# A minibinder against a WXG100 family protein

The target is a bacterial protein, the WXG100 family type VII secretion target.

Target sequence: MATRVERGGIEECVKKINSAIEQLTSAATEINSSMDELPNYWEGAAYDNARSTYEEEYQTLLTTTVPEAVGNFRDYINQCMEKIIEIDEQLAGN

Starting binder: MEEALRIVERMIASVEKVEEILEEILEAMRRNGIGPEVVAAFEEDYERLHGEFKEALEKLKEKAS

This is the structural model for those sequences.
């Protein structure tokens, strides 16, 4: 039998994951804008290094790798919730 | 130069916000009984890449100061 607490916990987790994905996208946008603005005031090896470090892997981490991993996880727990609902319906008599 | 420092500090703040977001996700995943292998799968790459970028930004901040 699916409990109200069990379903509520999953729903809260899904909401937190969706909010986190939005916030990660926003953070990446802020960093992109700052990286584009910075050379108007300052250029040099330290800037080149920071931009390369960001663009080579970290940007992809924020916009793709993490969102896909947590999104796949979100989809998994939604499937668990669907199974709990199915079992509850079977116990109630089909 | 003051504008450059402000921009770098804004990026550092954004990176620190990412830390908070991911800690929140990790807590939610653990609370819902998710296996440690899922958490570990991206945590190692994240910690390396996050540390590398944060270090690069701190060096930028040092030079902009």
């Amino acid at each position: 039998m699916a409990t109200r607490v069990e379903r509520g916990g999953i729903e809260e987790c899904v909401k937190k994951i969706n909010s986190a994905i939005e916030q990660l996208t926003s953070a990446a946008t802020e960093i992109n804008s700052s990286m584009d603005e910075l050379p108007n005031y300052w250029e040099g090896a330290a800037y080149d290094n920071a931009r390369s470090t960001y663009e080579e892997e970290y940007q992809t981490l924020l916009t793709t790798t993490v969102p896909e991993a947590v999104g796949n996880f979100r989809d998994y727990i939604n499937q668990c919730m669907e199974k709990i609902i199915e079992i509850d319906e079977q116990l109630a008599g089909n | 130069m003051e504008e450059a420092l402000r921009i770098v500090e804004r990026m550092i703040a954004s990176v620190e916000k990412v830390e908070e977001i991911l800690e929140e996700i990790l807590e939610a995943m653990r609370r819902n009984g998710i296996g440690p292998e899922v958490v570990a799968a991206f945590e190692e790459d994240y910690e390396r890449l996050h540390g590398e970028f944060k270090e690069a930004l701190e060096k930028l901040k040092e030079k902009a100061s």

All structures and outcomes here come from computed predictions, and none reflects a measured affinity.

## The Trp42 loop and the Val66 patch of the target

Lys63→Glu, near the end of the binder's second helix, gives a mutant predicted to bind more tightly than the starting design. Lysine rests against the target's Trp42 and Ala46, whereas glutamate keeps only Trp42, so the local contacts do not explain the gain. Elsewhere, binder Val38 meets target Phe73, and binder Arg31 no longer sits near the like charge of target Lys16. This mutant becomes the incumbent, the best design so far and the one on which further substitutions are made.

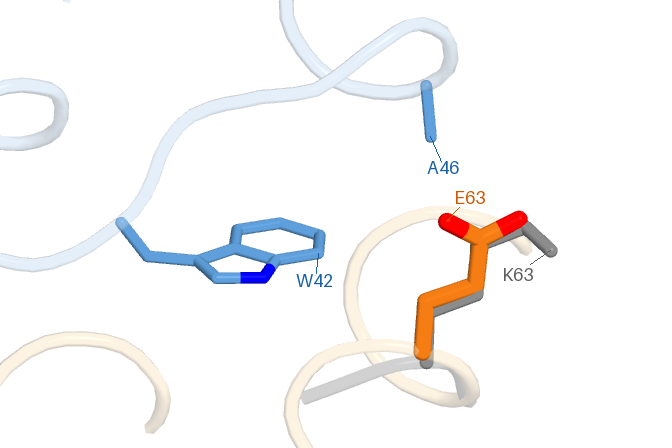
Lys63→Glu beside target Trp42 and Ala46, with the old side chain in gray, the new one in orange and target residues in blue. Throughout, dashed lines are the polar contacts of just the one model drawn; some don't hold up in repeat predictions, and the text doesn't count them.

The binder carrying Phe42→Gln is predicted to underperform the incumbent. In the second helix, the phenylalanine ring covers the target's Val66, Ala69 and Val70, while glutamine reaches only Ala69. A polar amide is probably a poor replacement for a broad ring on this hydrophobic patch, and Phe42 stays.

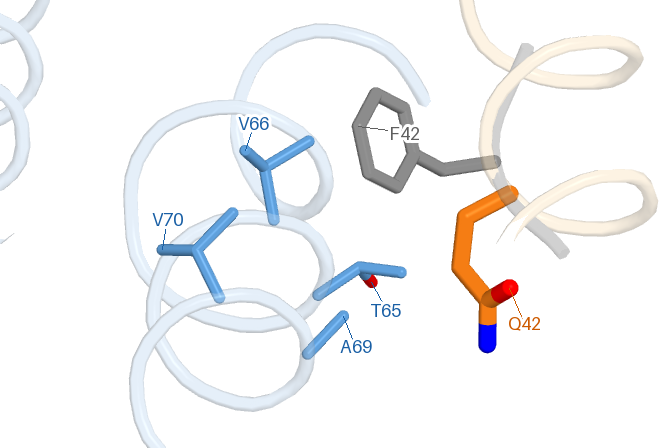
Phe42→Gln with target Thr65, Val66, Ala69 and Val70.

Against the incumbent, Ala64→Val comes out stronger in predicted binding. Alanine, at the tip of the second helix, has no consistent partner, but the larger valine reaches target Trp42. Next door, binder Glu63 gains hydrogen bonds to the target's Trp42 and Ala46 backbone, along with contact to Gly44. A few contacts elsewhere lapse, yet better seating against this loop seems to outweigh them. Val64 is carried forward.

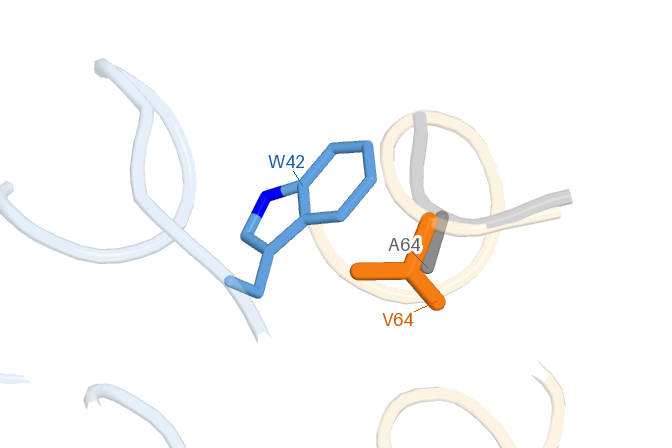
Ala64→Val next to target Trp42.

Introducing Glu3→Met + Leu57→Trp + Leu60→Phe is expected to lower binding sharply. In the incumbent, Glu3 of the first helix lies against target Tyr41. On the second, Leu57 grazes target Met35 and Ala50, and Leu60 fits among target Leu38, Ala46 and Tyr47. The mutant cannot be placed reliably on the target, so its contacts are unknown. Two enlarged side chains may crowd the interface, but no single substitution can be blamed, and none is kept.

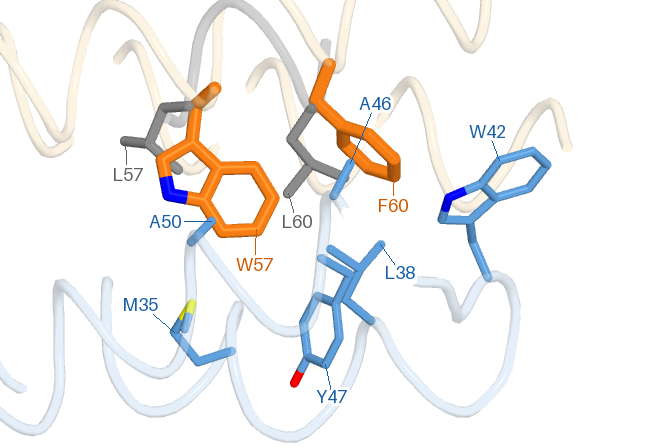
Leu60→Phe and Leu57→Trp among target Met35, Leu38, Trp42, Ala46, Tyr47 and Ala50.

With Leu49→Gln + Glu63→Tyr, the binder is modelled as holding the target more loosely. Leu49, midway along the second helix, touches target Glu57 and Leu61, and glutamine loses the hydrophobic Leu61 contact. Tyrosine at binder position 63 still leans on target Trp42 and Ala46 but makes none of glutamate's hydrogen bonds. Either loss could account for the decline, and the incumbent stands.

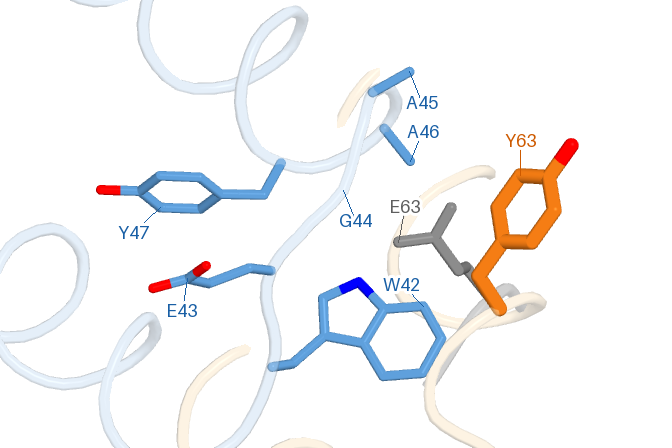
Glu63→Tyr beside the target stretch from Trp42 to Tyr47.

A mutant bearing Val18→Asn + Glu63→Phe falls far short of the incumbent in predicted binding. Val18 of the first helix sits against target Leu24 and Leu62. Asparagine keeps Leu24 and trades Leu62 for a hydrogen bond to target Tyr58. Binder Phe63 retains only target Ala46, with no hydrogen bonds. Burying an amide among leucines may cost more than its new bond repays, although that effect cannot be separated from the loss at the loop. Both substitutions are dropped.

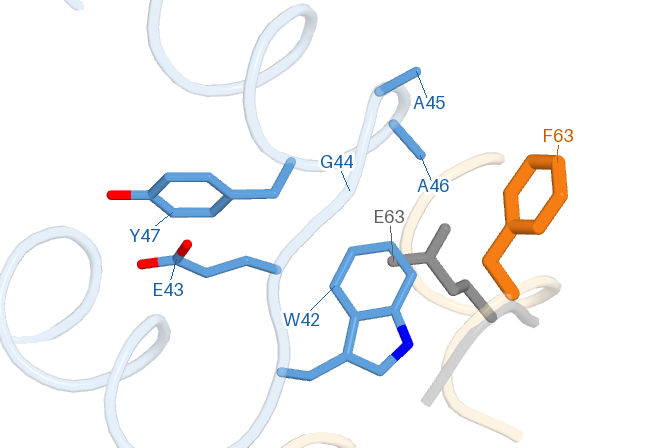
Glu63→Phe with target residues Trp42 through Tyr47.

## Along the target's helices

Compared with the incumbent, Ile21→Phe + Tyr46→Phe + His50→Phe is computed to bind far more weakly. Beforehand, Ile21 of the first helix nestles against target Ala20, Gln23 and Leu24. On the second helix, Tyr46 touches target Leu61, and His50 both contacts and hydrogen-bonds to target Tyr58. No dependable arrangement emerges for the mutant complex. Excess bulk at position 21 and the removal of a polar partner for Tyr58 are plausible but unconfirmed causes, and the incumbent is unchanged.

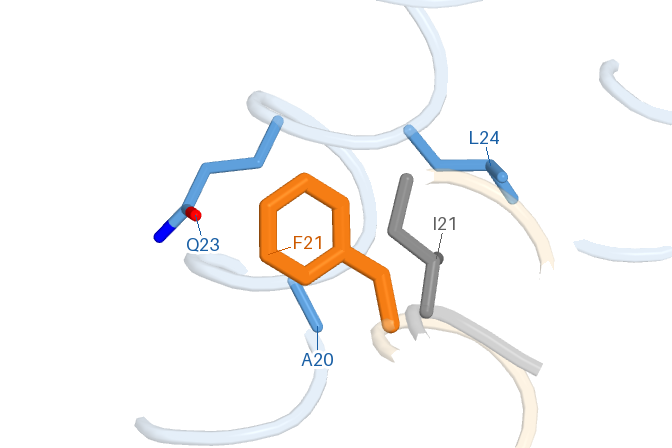
Ile21→Phe with target Ala20, Gln23 and Leu24.

Making Ser14→Thr + Ile34→Tyr + His50→Asn is predicted to raise binding. In the first helix, threonine keeps serine's contact with target Ile31, adds Ala27 and hydrogen-bonds to Glu30, as suits a side chain with both a methyl and a hydroxyl. In the binder's loop, tyrosine covers target Phe73 and Tyr76 as isoleucine did. Asparagine preserves histidine's hydrogen bond to target Tyr58. Surrounding contacts shift too, with binder Ala28 and Asn32 replacing Val38 on target Phe73. Thr14 shows the clearest local change, but the credit belongs to the set, and all three enter the incumbent.

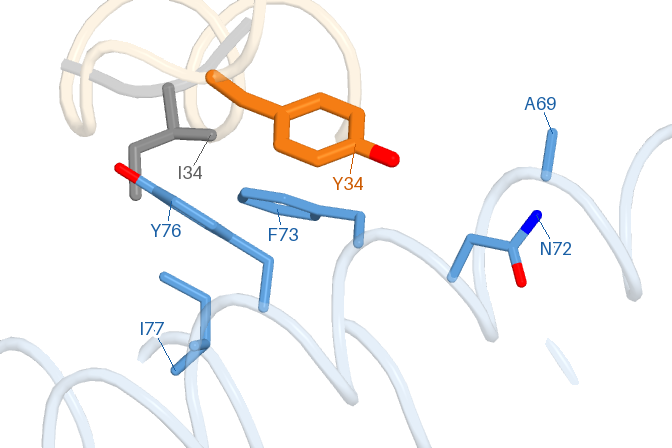
Ile34→Tyr near target Ala69, Asn72, Phe73, Tyr76 and Ile77.

Tyr46→Phe + Glu52→Arg yields a binder expected to grip the target more tightly. In the second helix, Tyr46 now only brushes target Leu61, whereas phenylalanine settles against it. Binder Glu52 lies close to target Glu57, another negative charge, and arginine turns that likely repulsion into a salt bridge. The charge reversal is an attractive explanation, though it is not tested alone. Both are kept, which also shows that Phe46, earlier part of a losing set, is compatible with a favorable prediction.

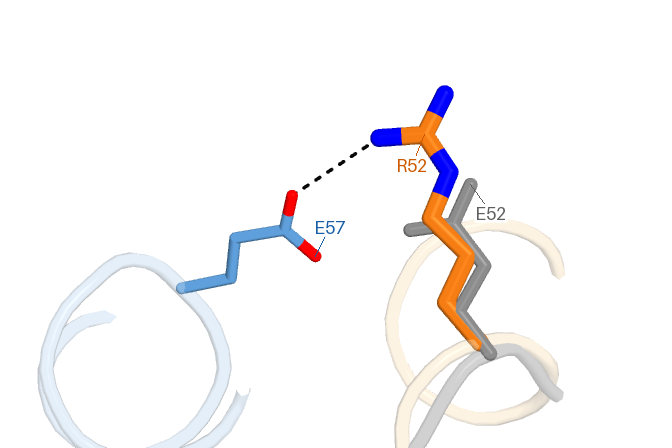
Glu52→Arg opposite target Glu57.

The mutant carrying Leu57→Phe is predicted to underperform the incumbent by a wide margin. Leucine only skims target Met35 and Ala50, and phenylalanine presses on both. However, binder Phe53 loses Met35, binder Val15 loses target Tyr58, and binder Glu63 loses its hydrogen bond to target Trp42. The ring probably acts as a wedge, gaining its own contacts at the expense of others, a reading that also fits the earlier Trp57 mutant. Leu57 stays.

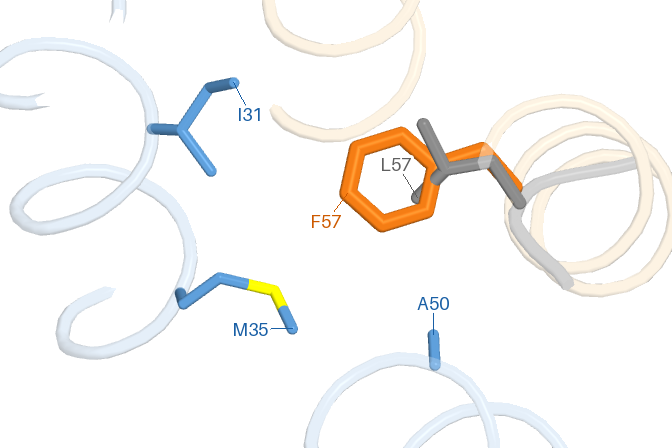
Leu57→Phe with target Ile31, Met35 and Ala50.

## The binder's first helix and its surroundings

Set against the incumbent, Arg6→Tyr is equivalent in predicted binding. Neither side chain at this first-helix position makes lasting contact with the target, which presumably explains why exchanging a charge for a ring matters so little. The incumbent keeps Arg6.

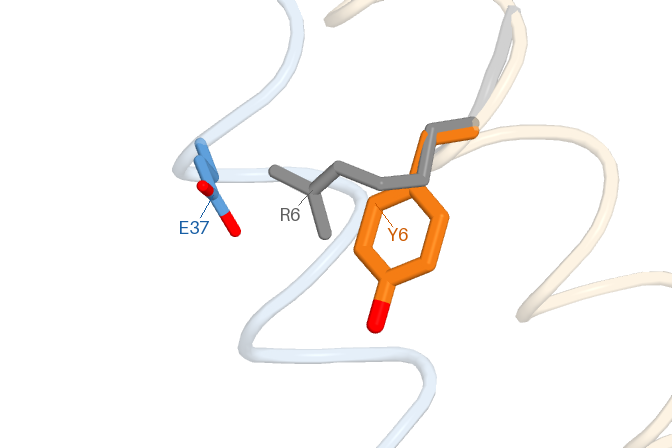
Arg6→Tyr shown with target Glu37.

Introducing Met11→Tyr + Met29→Ile + Leu60→Phe greatly lowers computed binding. In the incumbent's first helix, Met11 lies on target Ser34 and Met35, and Met29 on target Phe73. Binder Leu60 occupies its niche by target Leu38, Ala46 and Tyr47. The mutant's position on the target is too uncertain for contacts to be read. Rigid rings may fit poorly where flexible chains did. Phe60 also appeared in an earlier large setback, which makes it suspect without isolating it. All three are discarded.

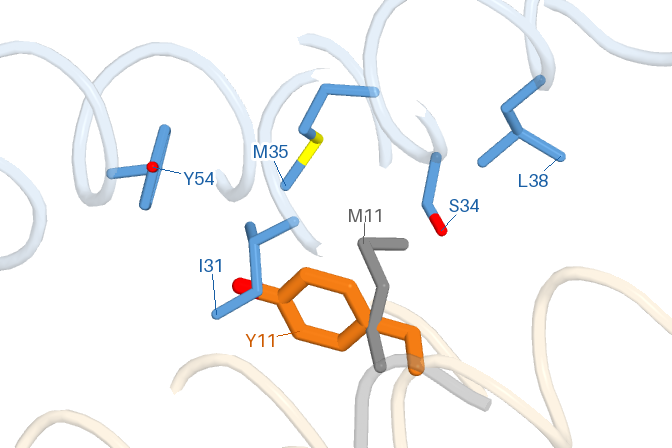
Met11→Tyr, overlaid on the earlier design's pose, with target Ile31, Ser34, Met35, Leu38 and Tyr54.

With Ala28→Leu, the binder is predicted to hold the target about as well as the incumbent does. Late in the first helix, alanine touches only target Phe73, while leucine also reaches Cys13 and Lys16. Binder Glu24 gains a salt bridge to that lysine, and binder Ile25 exchanges target Val70 for Ile17. The added contacts bring no clear benefit, for reasons the structure does not reveal, so Ala28 remains.

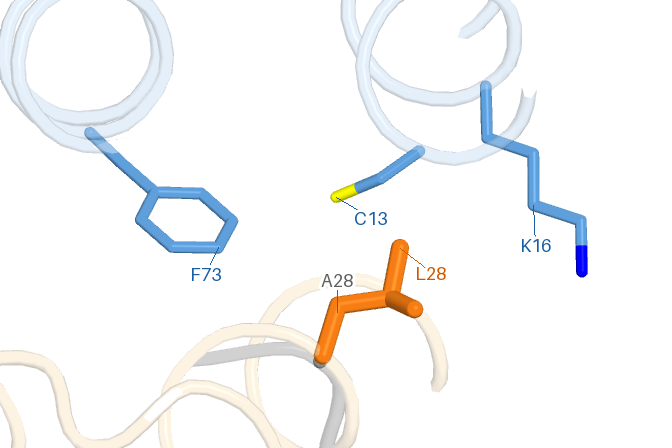
Ala28→Leu among target Cys13, Lys16 and Phe73.

A binder bearing Ile21→Trp + Ile25→Met + Arg52→Leu trails the incumbent in modelled binding. Tryptophan hydrogen-bonds to target Gln23 but gives up isoleucine's contacts with Ala20 and Leu24. One turn along, methionine keeps target Val70, loses Ala20 and picks up Ile17 and Phe73. Leucine forfeits the salt bridge to target Glu57 and scarcely reaches Thr53. The lost charge pair and the lost packing around Ala20 could each contribute, and the set is rejected.

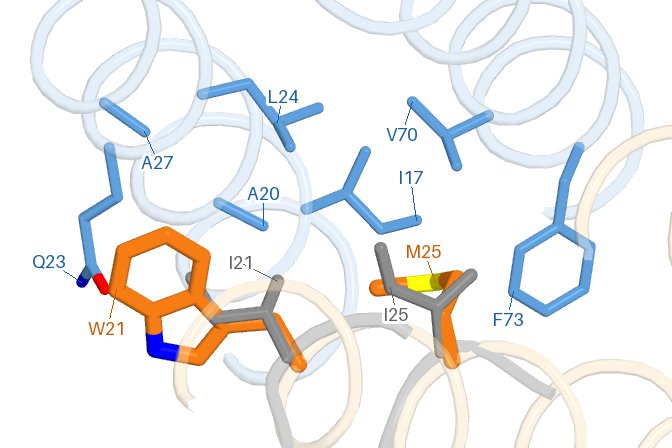
Ile21→Trp and Ile25→Met with target Ile17, Ala20, Gln23, Leu24, Ala27, Val70 and Phe73.

Arg6→Met and the incumbent are about level in predicted affinity. Methionine, like arginine and tyrosine, finds no steady partner on the target, supporting the view that binder position 6 lies outside the working interface. Arg6 is again retained.

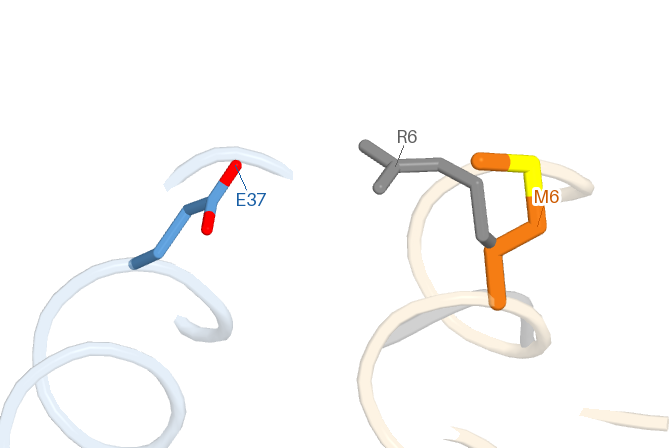
Arg6→Met shown with target Glu37.

Making Ala4→Leu + Glu63→Thr + Val64→Gly is expected to reduce binding. Near the start of the first helix, Ala4 is only marginally in touch with target Leu38, Tyr41 and Trp42, and leucine makes firmer contact with Trp42. Binder Thr63 still meets target Trp42 and Ala46, but lacks glutamate's hydrogen bonds to Trp42 and the backbone of Ala45 and Ala46. Glycine removes valine's contact with Trp42 and may loosen the helix end, where binder Leu60 also loses target Leu38. These losses apparently outweigh the new contact, and the incumbent stays.

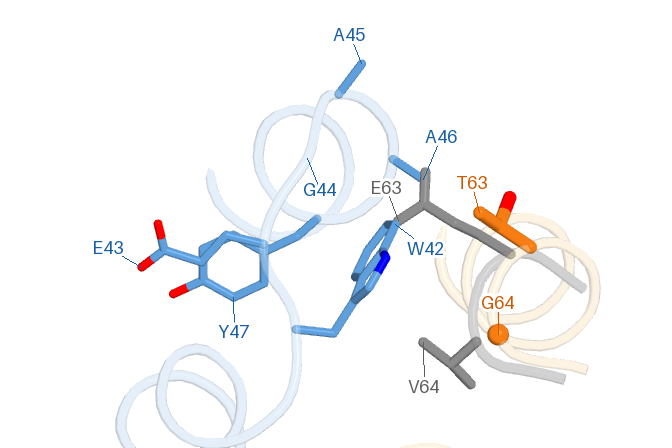
Glu63→Thr and Val64→Gly beside target residues Trp42 through Tyr47.

## The interface as a whole

The best design combines Ser14→Thr + Ile34→Tyr + Tyr46→Phe + His50→Asn + Glu52→Arg + Lys63→Glu + Ala64→Val. It is predicted to bind far better than the starting design, and its interface is modelled with confidence.

Final binder: MEEALRIVERMIATVEKVEEILEEILEAMRRNGYGPEVVAAFEEDFERLNGRFKEALEKLKEEVS

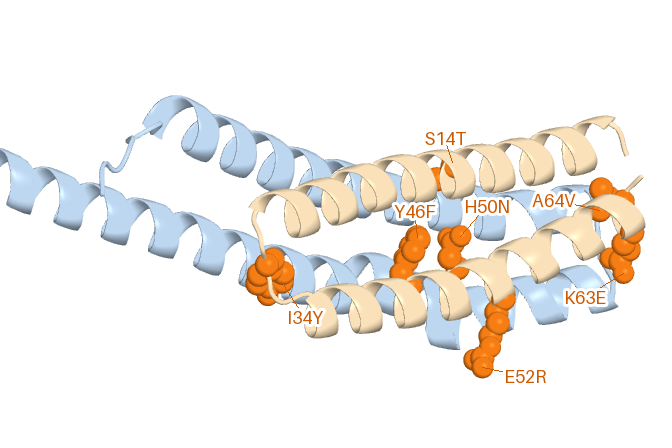
The whole final complex, with the target in pale blue, the binder in pale orange and side chains that differ from the start as orange spheres.

The predictions favor a hydrophobic binder face laid along the target's helices. Binder Val18, Ile21 and Ile25 cover the region around target Ala20 and Leu24, while binder Phe46 and Leu49 meet target Leu61. Binder Leu60 fits beside target Leu38 and Tyr47, and binder Met29 and Tyr34 lie on target Phe73. Binder Phe53 spans both target helices, though it is never varied. The most direct evidence on this face concerns binder position 42, where phenylalanine is preferred to glutamine against target Val66 and Ala69.

At the target's Trp42 loop, the predictions favor glutamate at binder position 63 and valine at 64, each supported by a single substitution, and together supplying hydrogen bonds and compact packing. Combined substitutions suggest further polar matches: binder Thr14 with target Glu30, binder Asn50 with target Tyr58, and binder Arg52 with target Glu57.

The clearest thing to avoid, besides losing the ring at binder position 42, is aromatic bulk at 57. Rings at 11, 21 and 60, amides at 18 and 49, and replacements for Glu63 are also disfavored, though only as parts of combinations. Changing position 6 or enlarging Ala28 to leucine offers no predicted gain. Overall, the predictions favor side chains that fit the available space and leave their neighbors' contacts intact.